Student: The target is a PARP-type domain-containing protein from Candidatus Rokubacteria bacterium.

Target sequence: MAVLGTRDVAAVVREKLAAGTLPCNAPTKMWVGNGSGRSCDACGQPITPSDIEYEPDFADPSVQVRFHQKCLDVWHQERARRV

Starting nanobody: QLQLVESGGGLVQAGGSMRLSCAASGTILPDYAGWHRQAPGKQRELVARILGDLTLYDDSVKGRFTISRDNTKNTVYLQMNSLKVEDTAVYYCAASLNPGLLSDDDFDYWGQGTQVTVSS

The structures here are modeled, so every effect on binding is a prediction rather than a measurement.

With each chain numbered sequentially, the first mutant changes the binder's P to G at position 99, in CDR3. What happens?

Tutor: P99 has no steady contact with the target, and predicted affinity stays about the same. Glycine makes no steady contact either, so the starting design remains the best design so far.

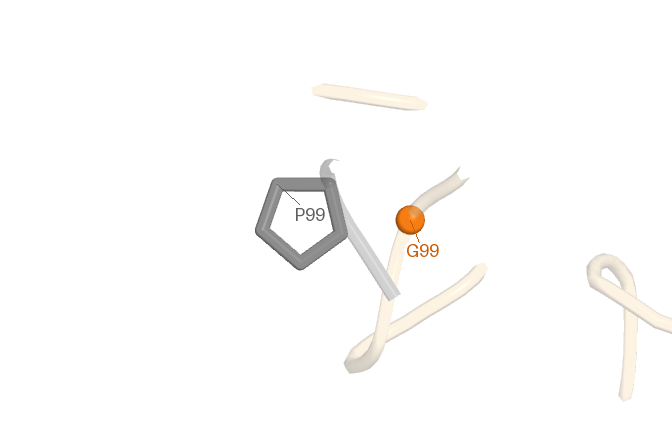
P to G at position 99, with the old binder overlaid on the new pose: old side chains are gray, new ones orange and target residues blue, though none is near enough to appear here. The close-ups each come from a single predicted structure, whose polar contacts are dashed; the discussion ignores those that don't recur across predictions.

Student: What about S to Y at position 103, also in CDR3?

Tutor: S103 rests against target Q69 and hydrogen-bonds to target D73. The mutant scores about level with the start and is not kept. Tyrosine gives up the hydrogen bond but touches target Y54, Q69 and L72, so the added packing may just offset the loss.

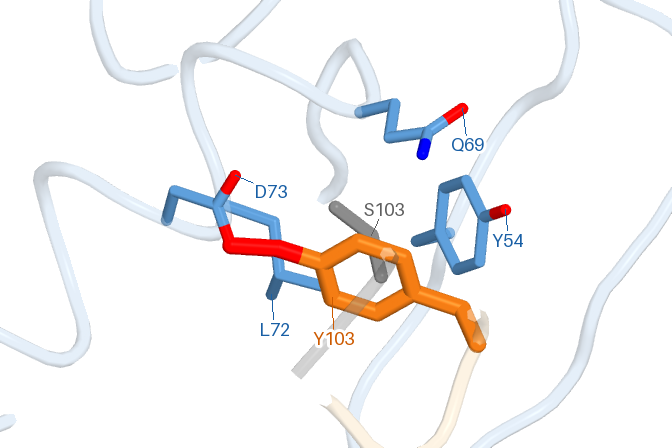
S to Y at position 103, with target Y54, Q69, L72 and D73.

Student: In CDR2, the binder's L54 lies against target P27, T28, K29 and M30. What does L to V at position 54 do?

Tutor: It is expected to reduce affinity. The mutant has no reliably modeled binding position, so its contacts are unknown, but valine may be too short to cover that stretch.

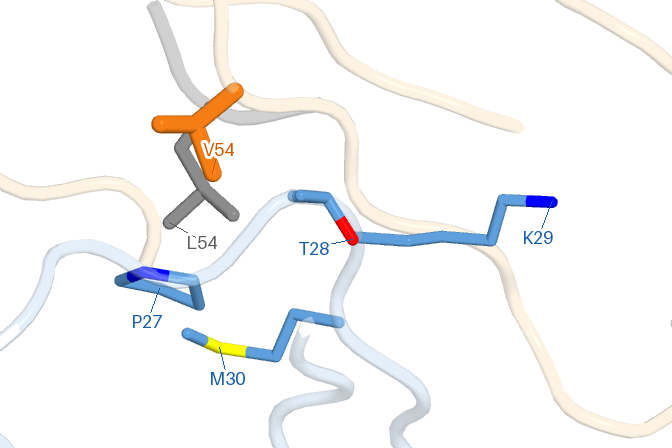
L to V at position 54, with target P27, T28, K29 and M30.

Student: And L to Y at position 54, facing the same four residues?

Tutor: That gives a large predicted loss, and the arrangement of the complex becomes uncertain. A rigid aromatic ring may fit poorly where leucine sits, which suggests that more bulk is no substitute for a matching shape.

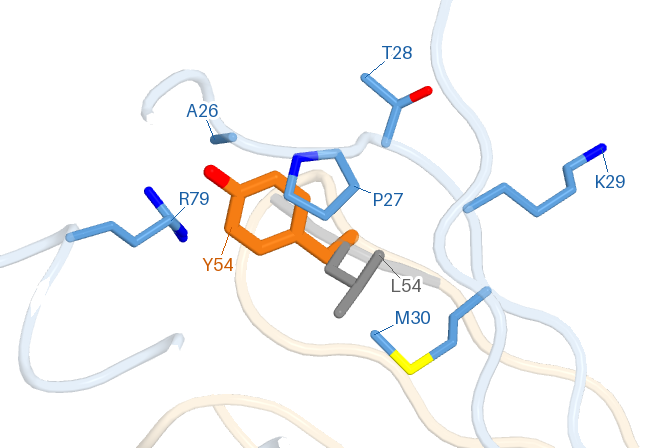
L to Y at position 54, overlaid on the earlier pose, with target A26 through M30 and R79.

Student: How does Y to Q at position 57 fare?

Tutor: The binder's Y57, in CDR2, leans on target K29 and W31, while its backbone hydrogen-bonds to that of target M30 and V32. Glutamine is strongly disfavored by the calculation. No dependable complex emerges. Glutamine could form the same backbone bonds, so the missing ring is the likelier cause.

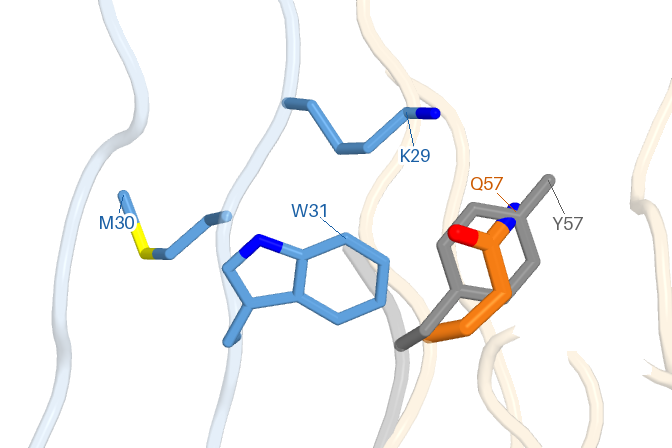
Y to Q at position 57, overlaid on the earlier pose, with target K29, M30 and W31.

Student: The binder's neighboring L56 touches target M30, V32 and Y54. What comes of L to A at position 56?

Tutor: This mutant is a much poorer predicted binder, and its placement is unresolved. Alanine's single methyl group probably leaves much of that hydrophobic patch uncovered.

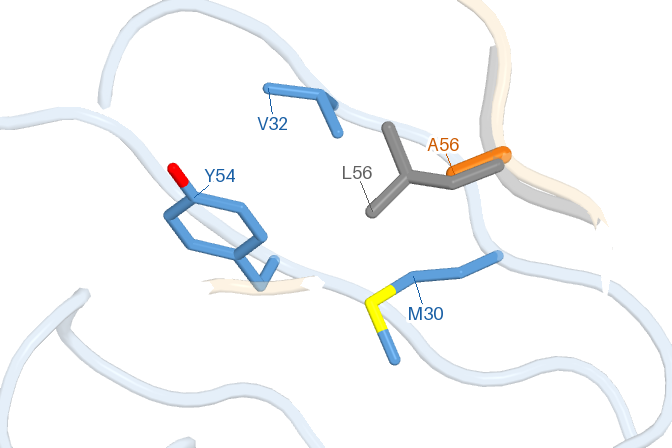
L to A at position 56, overlaid on the earlier pose, with target M30, V32 and Y54.

Student: Back at the leucine along target P27 to M30, what about L to R at position 54?

Tutor: It scores below the starting design. There is no trustworthy geometry to inspect, but arginine brings a positive charge to a spot near target K29, and it may pack less neatly than leucine.

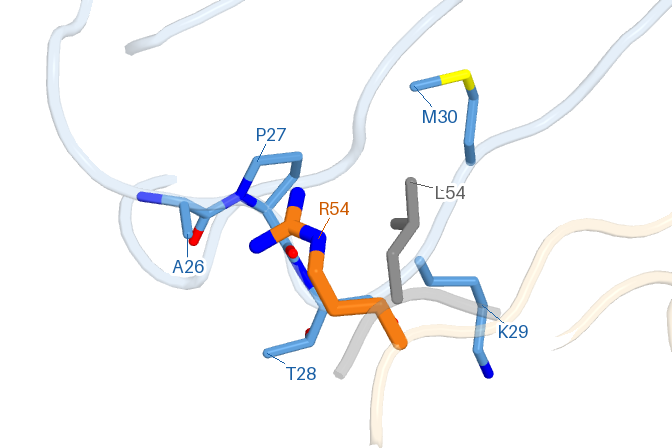
L to R at position 54, overlaid on the earlier pose, with target A26 through M30.

Student: What follows from P to F at position 99, where proline has no lasting target contact?

Tutor: A predicted loss follows. The mutant cannot be placed with confidence, and contacts do not explain the result. Since glycine is tolerated, phenylalanine's bulk is a likelier problem than the absence of proline.

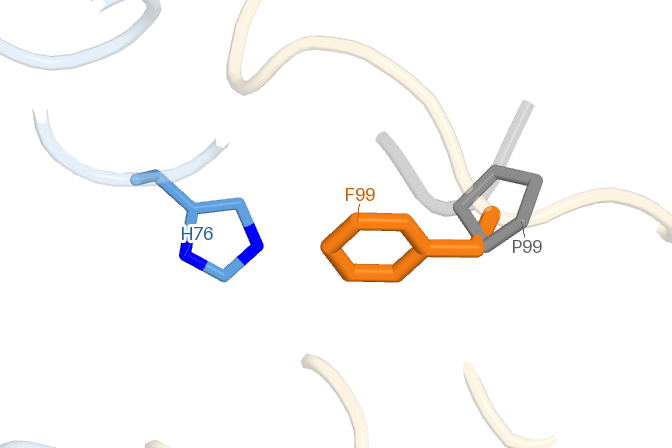
P to F at position 99, with target H76.

Student: And Y to R at position 57, replacing the ring that meets target K29 and W31?

Tutor: That is expected to reduce affinity sharply, so the start is still the best design so far. The binding mode is unclear. Arginine can stack on tryptophan in other settings, but here it apparently cannot replace tyrosine, perhaps partly because target K29 is also positive.

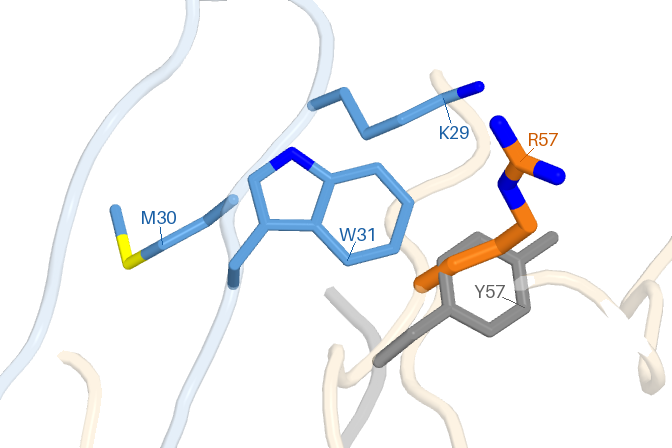
Y to R at position 57, overlaid on the earlier pose, with target K29, M30 and W31.

Student: What does T to R at position 55 do?

Tutor: The binder's T55, in CDR2, pairs its backbone with target T28 and M30, and its side chain hydrogen-bonds to the T28 backbone. The mutation is favored by the calculation, giving a new best design so far. R55 keeps the backbone pairing but loses the side-chain bond and adds no steady contact, so its contacts do not account for the gain.

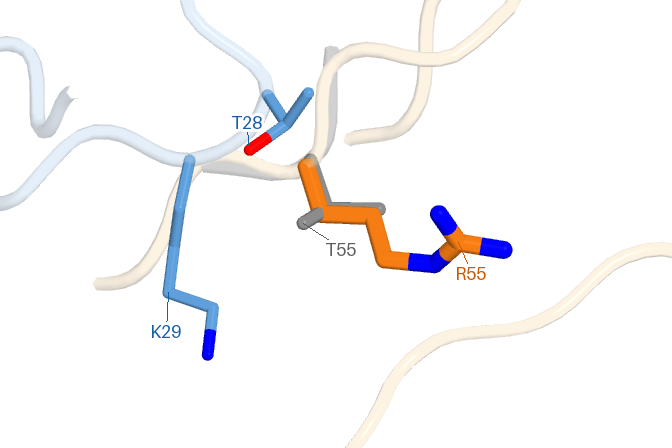
T to R at position 55, with target T28 and K29.

Student: With R55 carried forward, the binder's L56 touches target M30 and V32. What about L to S at position 56?

Tutor: It scores far below the best design so far and yields no reliable complex. Serine is small and polar, so, as with alanine, lost hydrophobic packing is the likely reason.

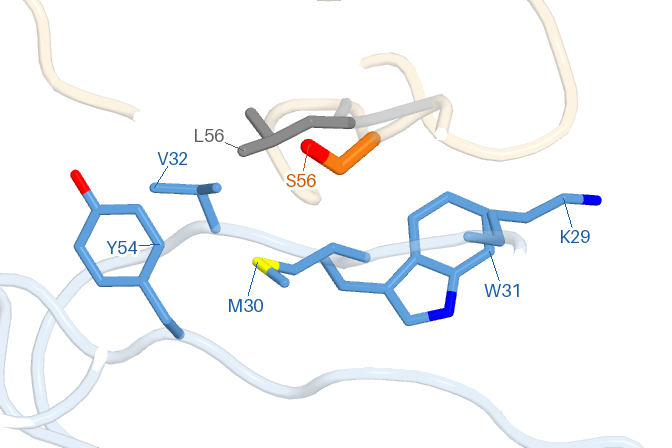
L to S at position 56, overlaid on the earlier pose, with target K29 through V32 and Y54.

Student: How about Y to N at position 57, again at the contact with target K29 and W31?

Tutor: The predicted loss is large, and where the mutant would sit is uncertain. Glutamine, arginine and asparagine differ in length and charge, yet all fare badly, which points to a need for tyrosine's broad aromatic surface.

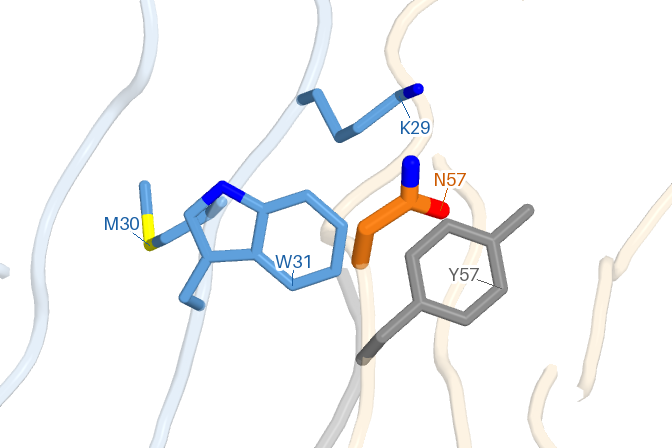
Y to N at position 57, overlaid on the earlier pose, with target K29, M30 and W31.

Student: And L to K at position 54, where leucine covers target P27 to M30?

Tutor: Lysine makes a much poorer predicted binder, with no well-defined position on the target. Shorter, aromatic and positively charged replacements all lose ground, suggesting that both leucine's shape and its nonpolar character matter.

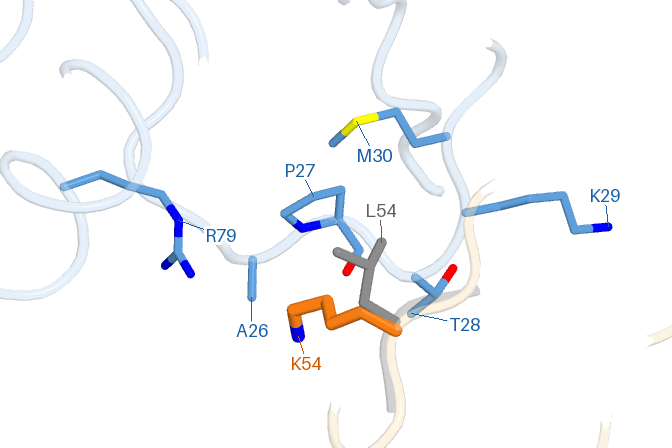
L to K at position 54, overlaid on the earlier pose, with target A26 through M30 and R79.

Student: What happens with L to N at position 56, opposite target M30 and V32?

Tutor: It is heavily disfavored by the calculation, and its contacts cannot be assigned. Asparagine is close to leucine in size, so its polar amide is probably a poor partner for those nonpolar side chains.

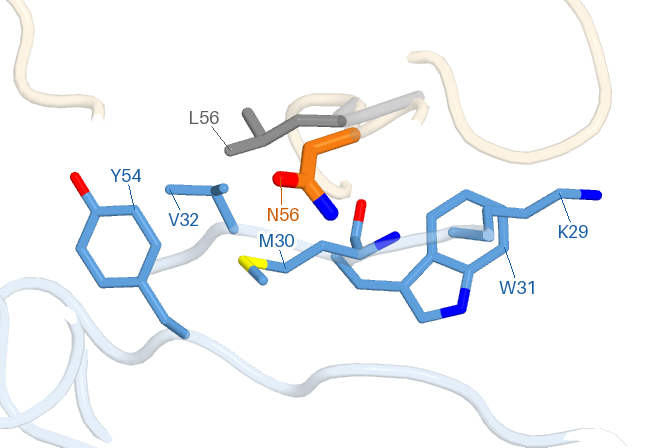
L to N at position 56, overlaid on the earlier pose, with target K29 through V32 and Y54.

Student: In CDR3, the binder's D105 has no steady target contact. What does D to N at position 105 do?

Tutor: It is expected to enhance affinity, and N105 joins R55 in the best design so far. The asparagine only grazes target Q69, too little to explain the result. Removing a negative charge might help, perhaps because this loop lies against acidic target D73.

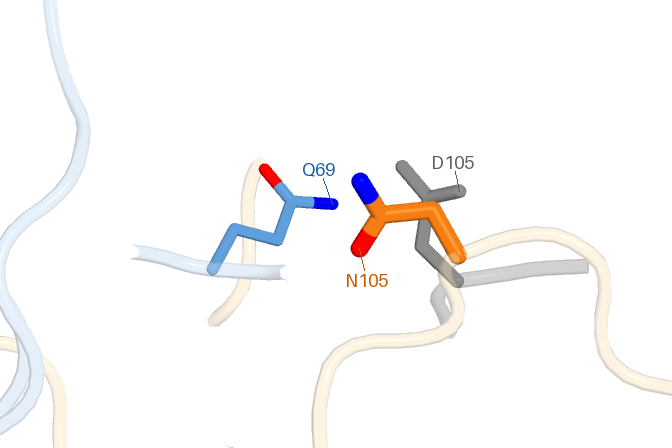
D to N at position 105, with target Q69.

Student: From that design, what about R to L at position 55, where the backbone pairs with target T28 and M30?

Tutor: That brings a large predicted loss, so R55 stays. Leucine preserves the pairing, but a backbone hydrogen bond from the binder's G100 to target Q77 disappears. The side chain may influence how the whole nanobody sits, though the local contacts do not show how.

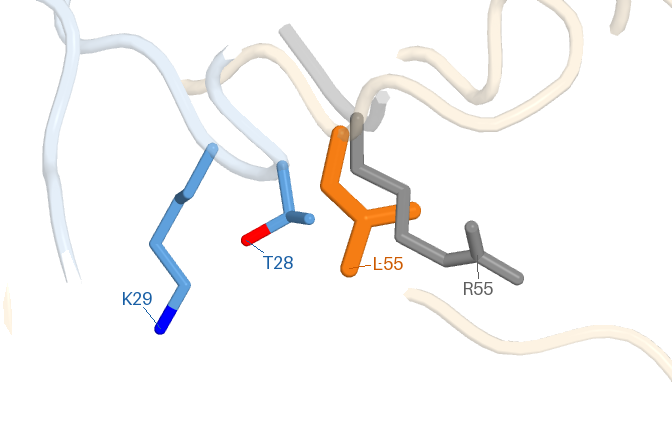
R to L at position 55, with target T28 and K29.

Student: And L to I at position 56, replacing the leucine against target M30 and V32?

Tutor: This mutant is a better predicted binder, and the mutation is kept. Isoleucine retains only the M30 contact, so broader packing is not the explanation. It stays large and hydrophobic, unlike alanine, serine or asparagine, and its branching next to the backbone may favor the extended shape needed to pair with the target's strand.

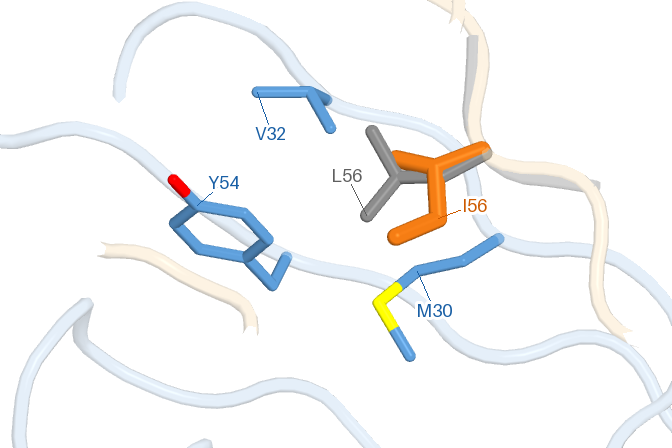
L to I at position 56, with target M30, V32 and Y54.

Student: Which design is best overall?

Tutor: The one combining T to R at position 55, L to I at position 56 and D to N at position 105. It scores far above the start, and its interface is modeled with confidence.

Final sequence: QLQLVESGGGLVQAGGSMRLSCAASGTILPDYAGWHRQAPGKQRELVARILGDLRIYDDSVKGRFTISRDNTKNTVYLQMNSLKVEDTAVYYCAASLNPGLLSDNDFDYWGQGTQVTVSS

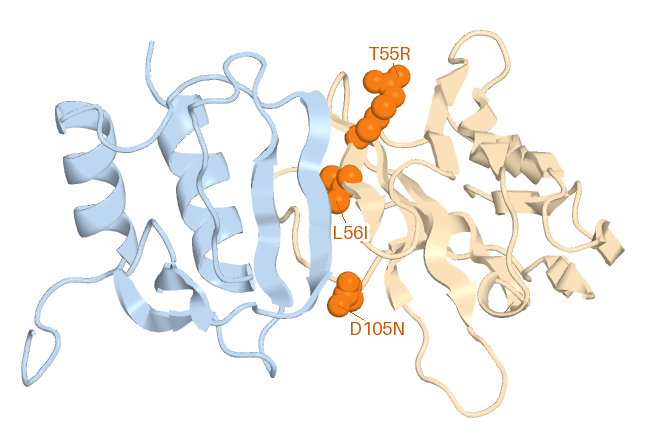
The whole final complex, with the target pale blue, the binder pale orange and the side chains that differ from the start as orange spheres.

Student: So what does this target want from a binder?

Tutor: The predictions favor backbone pairing along the target strand from T28 to V32, supplied by binder R55, I56's other neighbor Y57, and framework D59. Around that pairing, they favor leucine at binder position 54 against target P27 to M30, a sizable hydrophobic residue at 56, preferably isoleucine, against target M30, and tyrosine at 57 against target W31, which framework K62 also touches. At 55, arginine is preferred to threonine or leucine.

CDR3 holds a second patch, mostly on the target's helix. Binder L101 and L102 provide nonpolar packing against target L72, D73 and H76, S103 hydrogen-bonds to target Q69 and D73, and the backbones of P99 and G100 bond to target H76 and Q77. Neutral asparagine is favored over aspartate at binder position 105, while glycine at 99 and tyrosine at 103 make little difference in the starting design.

The predictions argue against small or polar residues at 56, trading the ring at 57 for a polar or charged side chain, leucine at 55, phenylalanine at 99, and shorter, aromatic or positively charged replacements for the leucine at 54.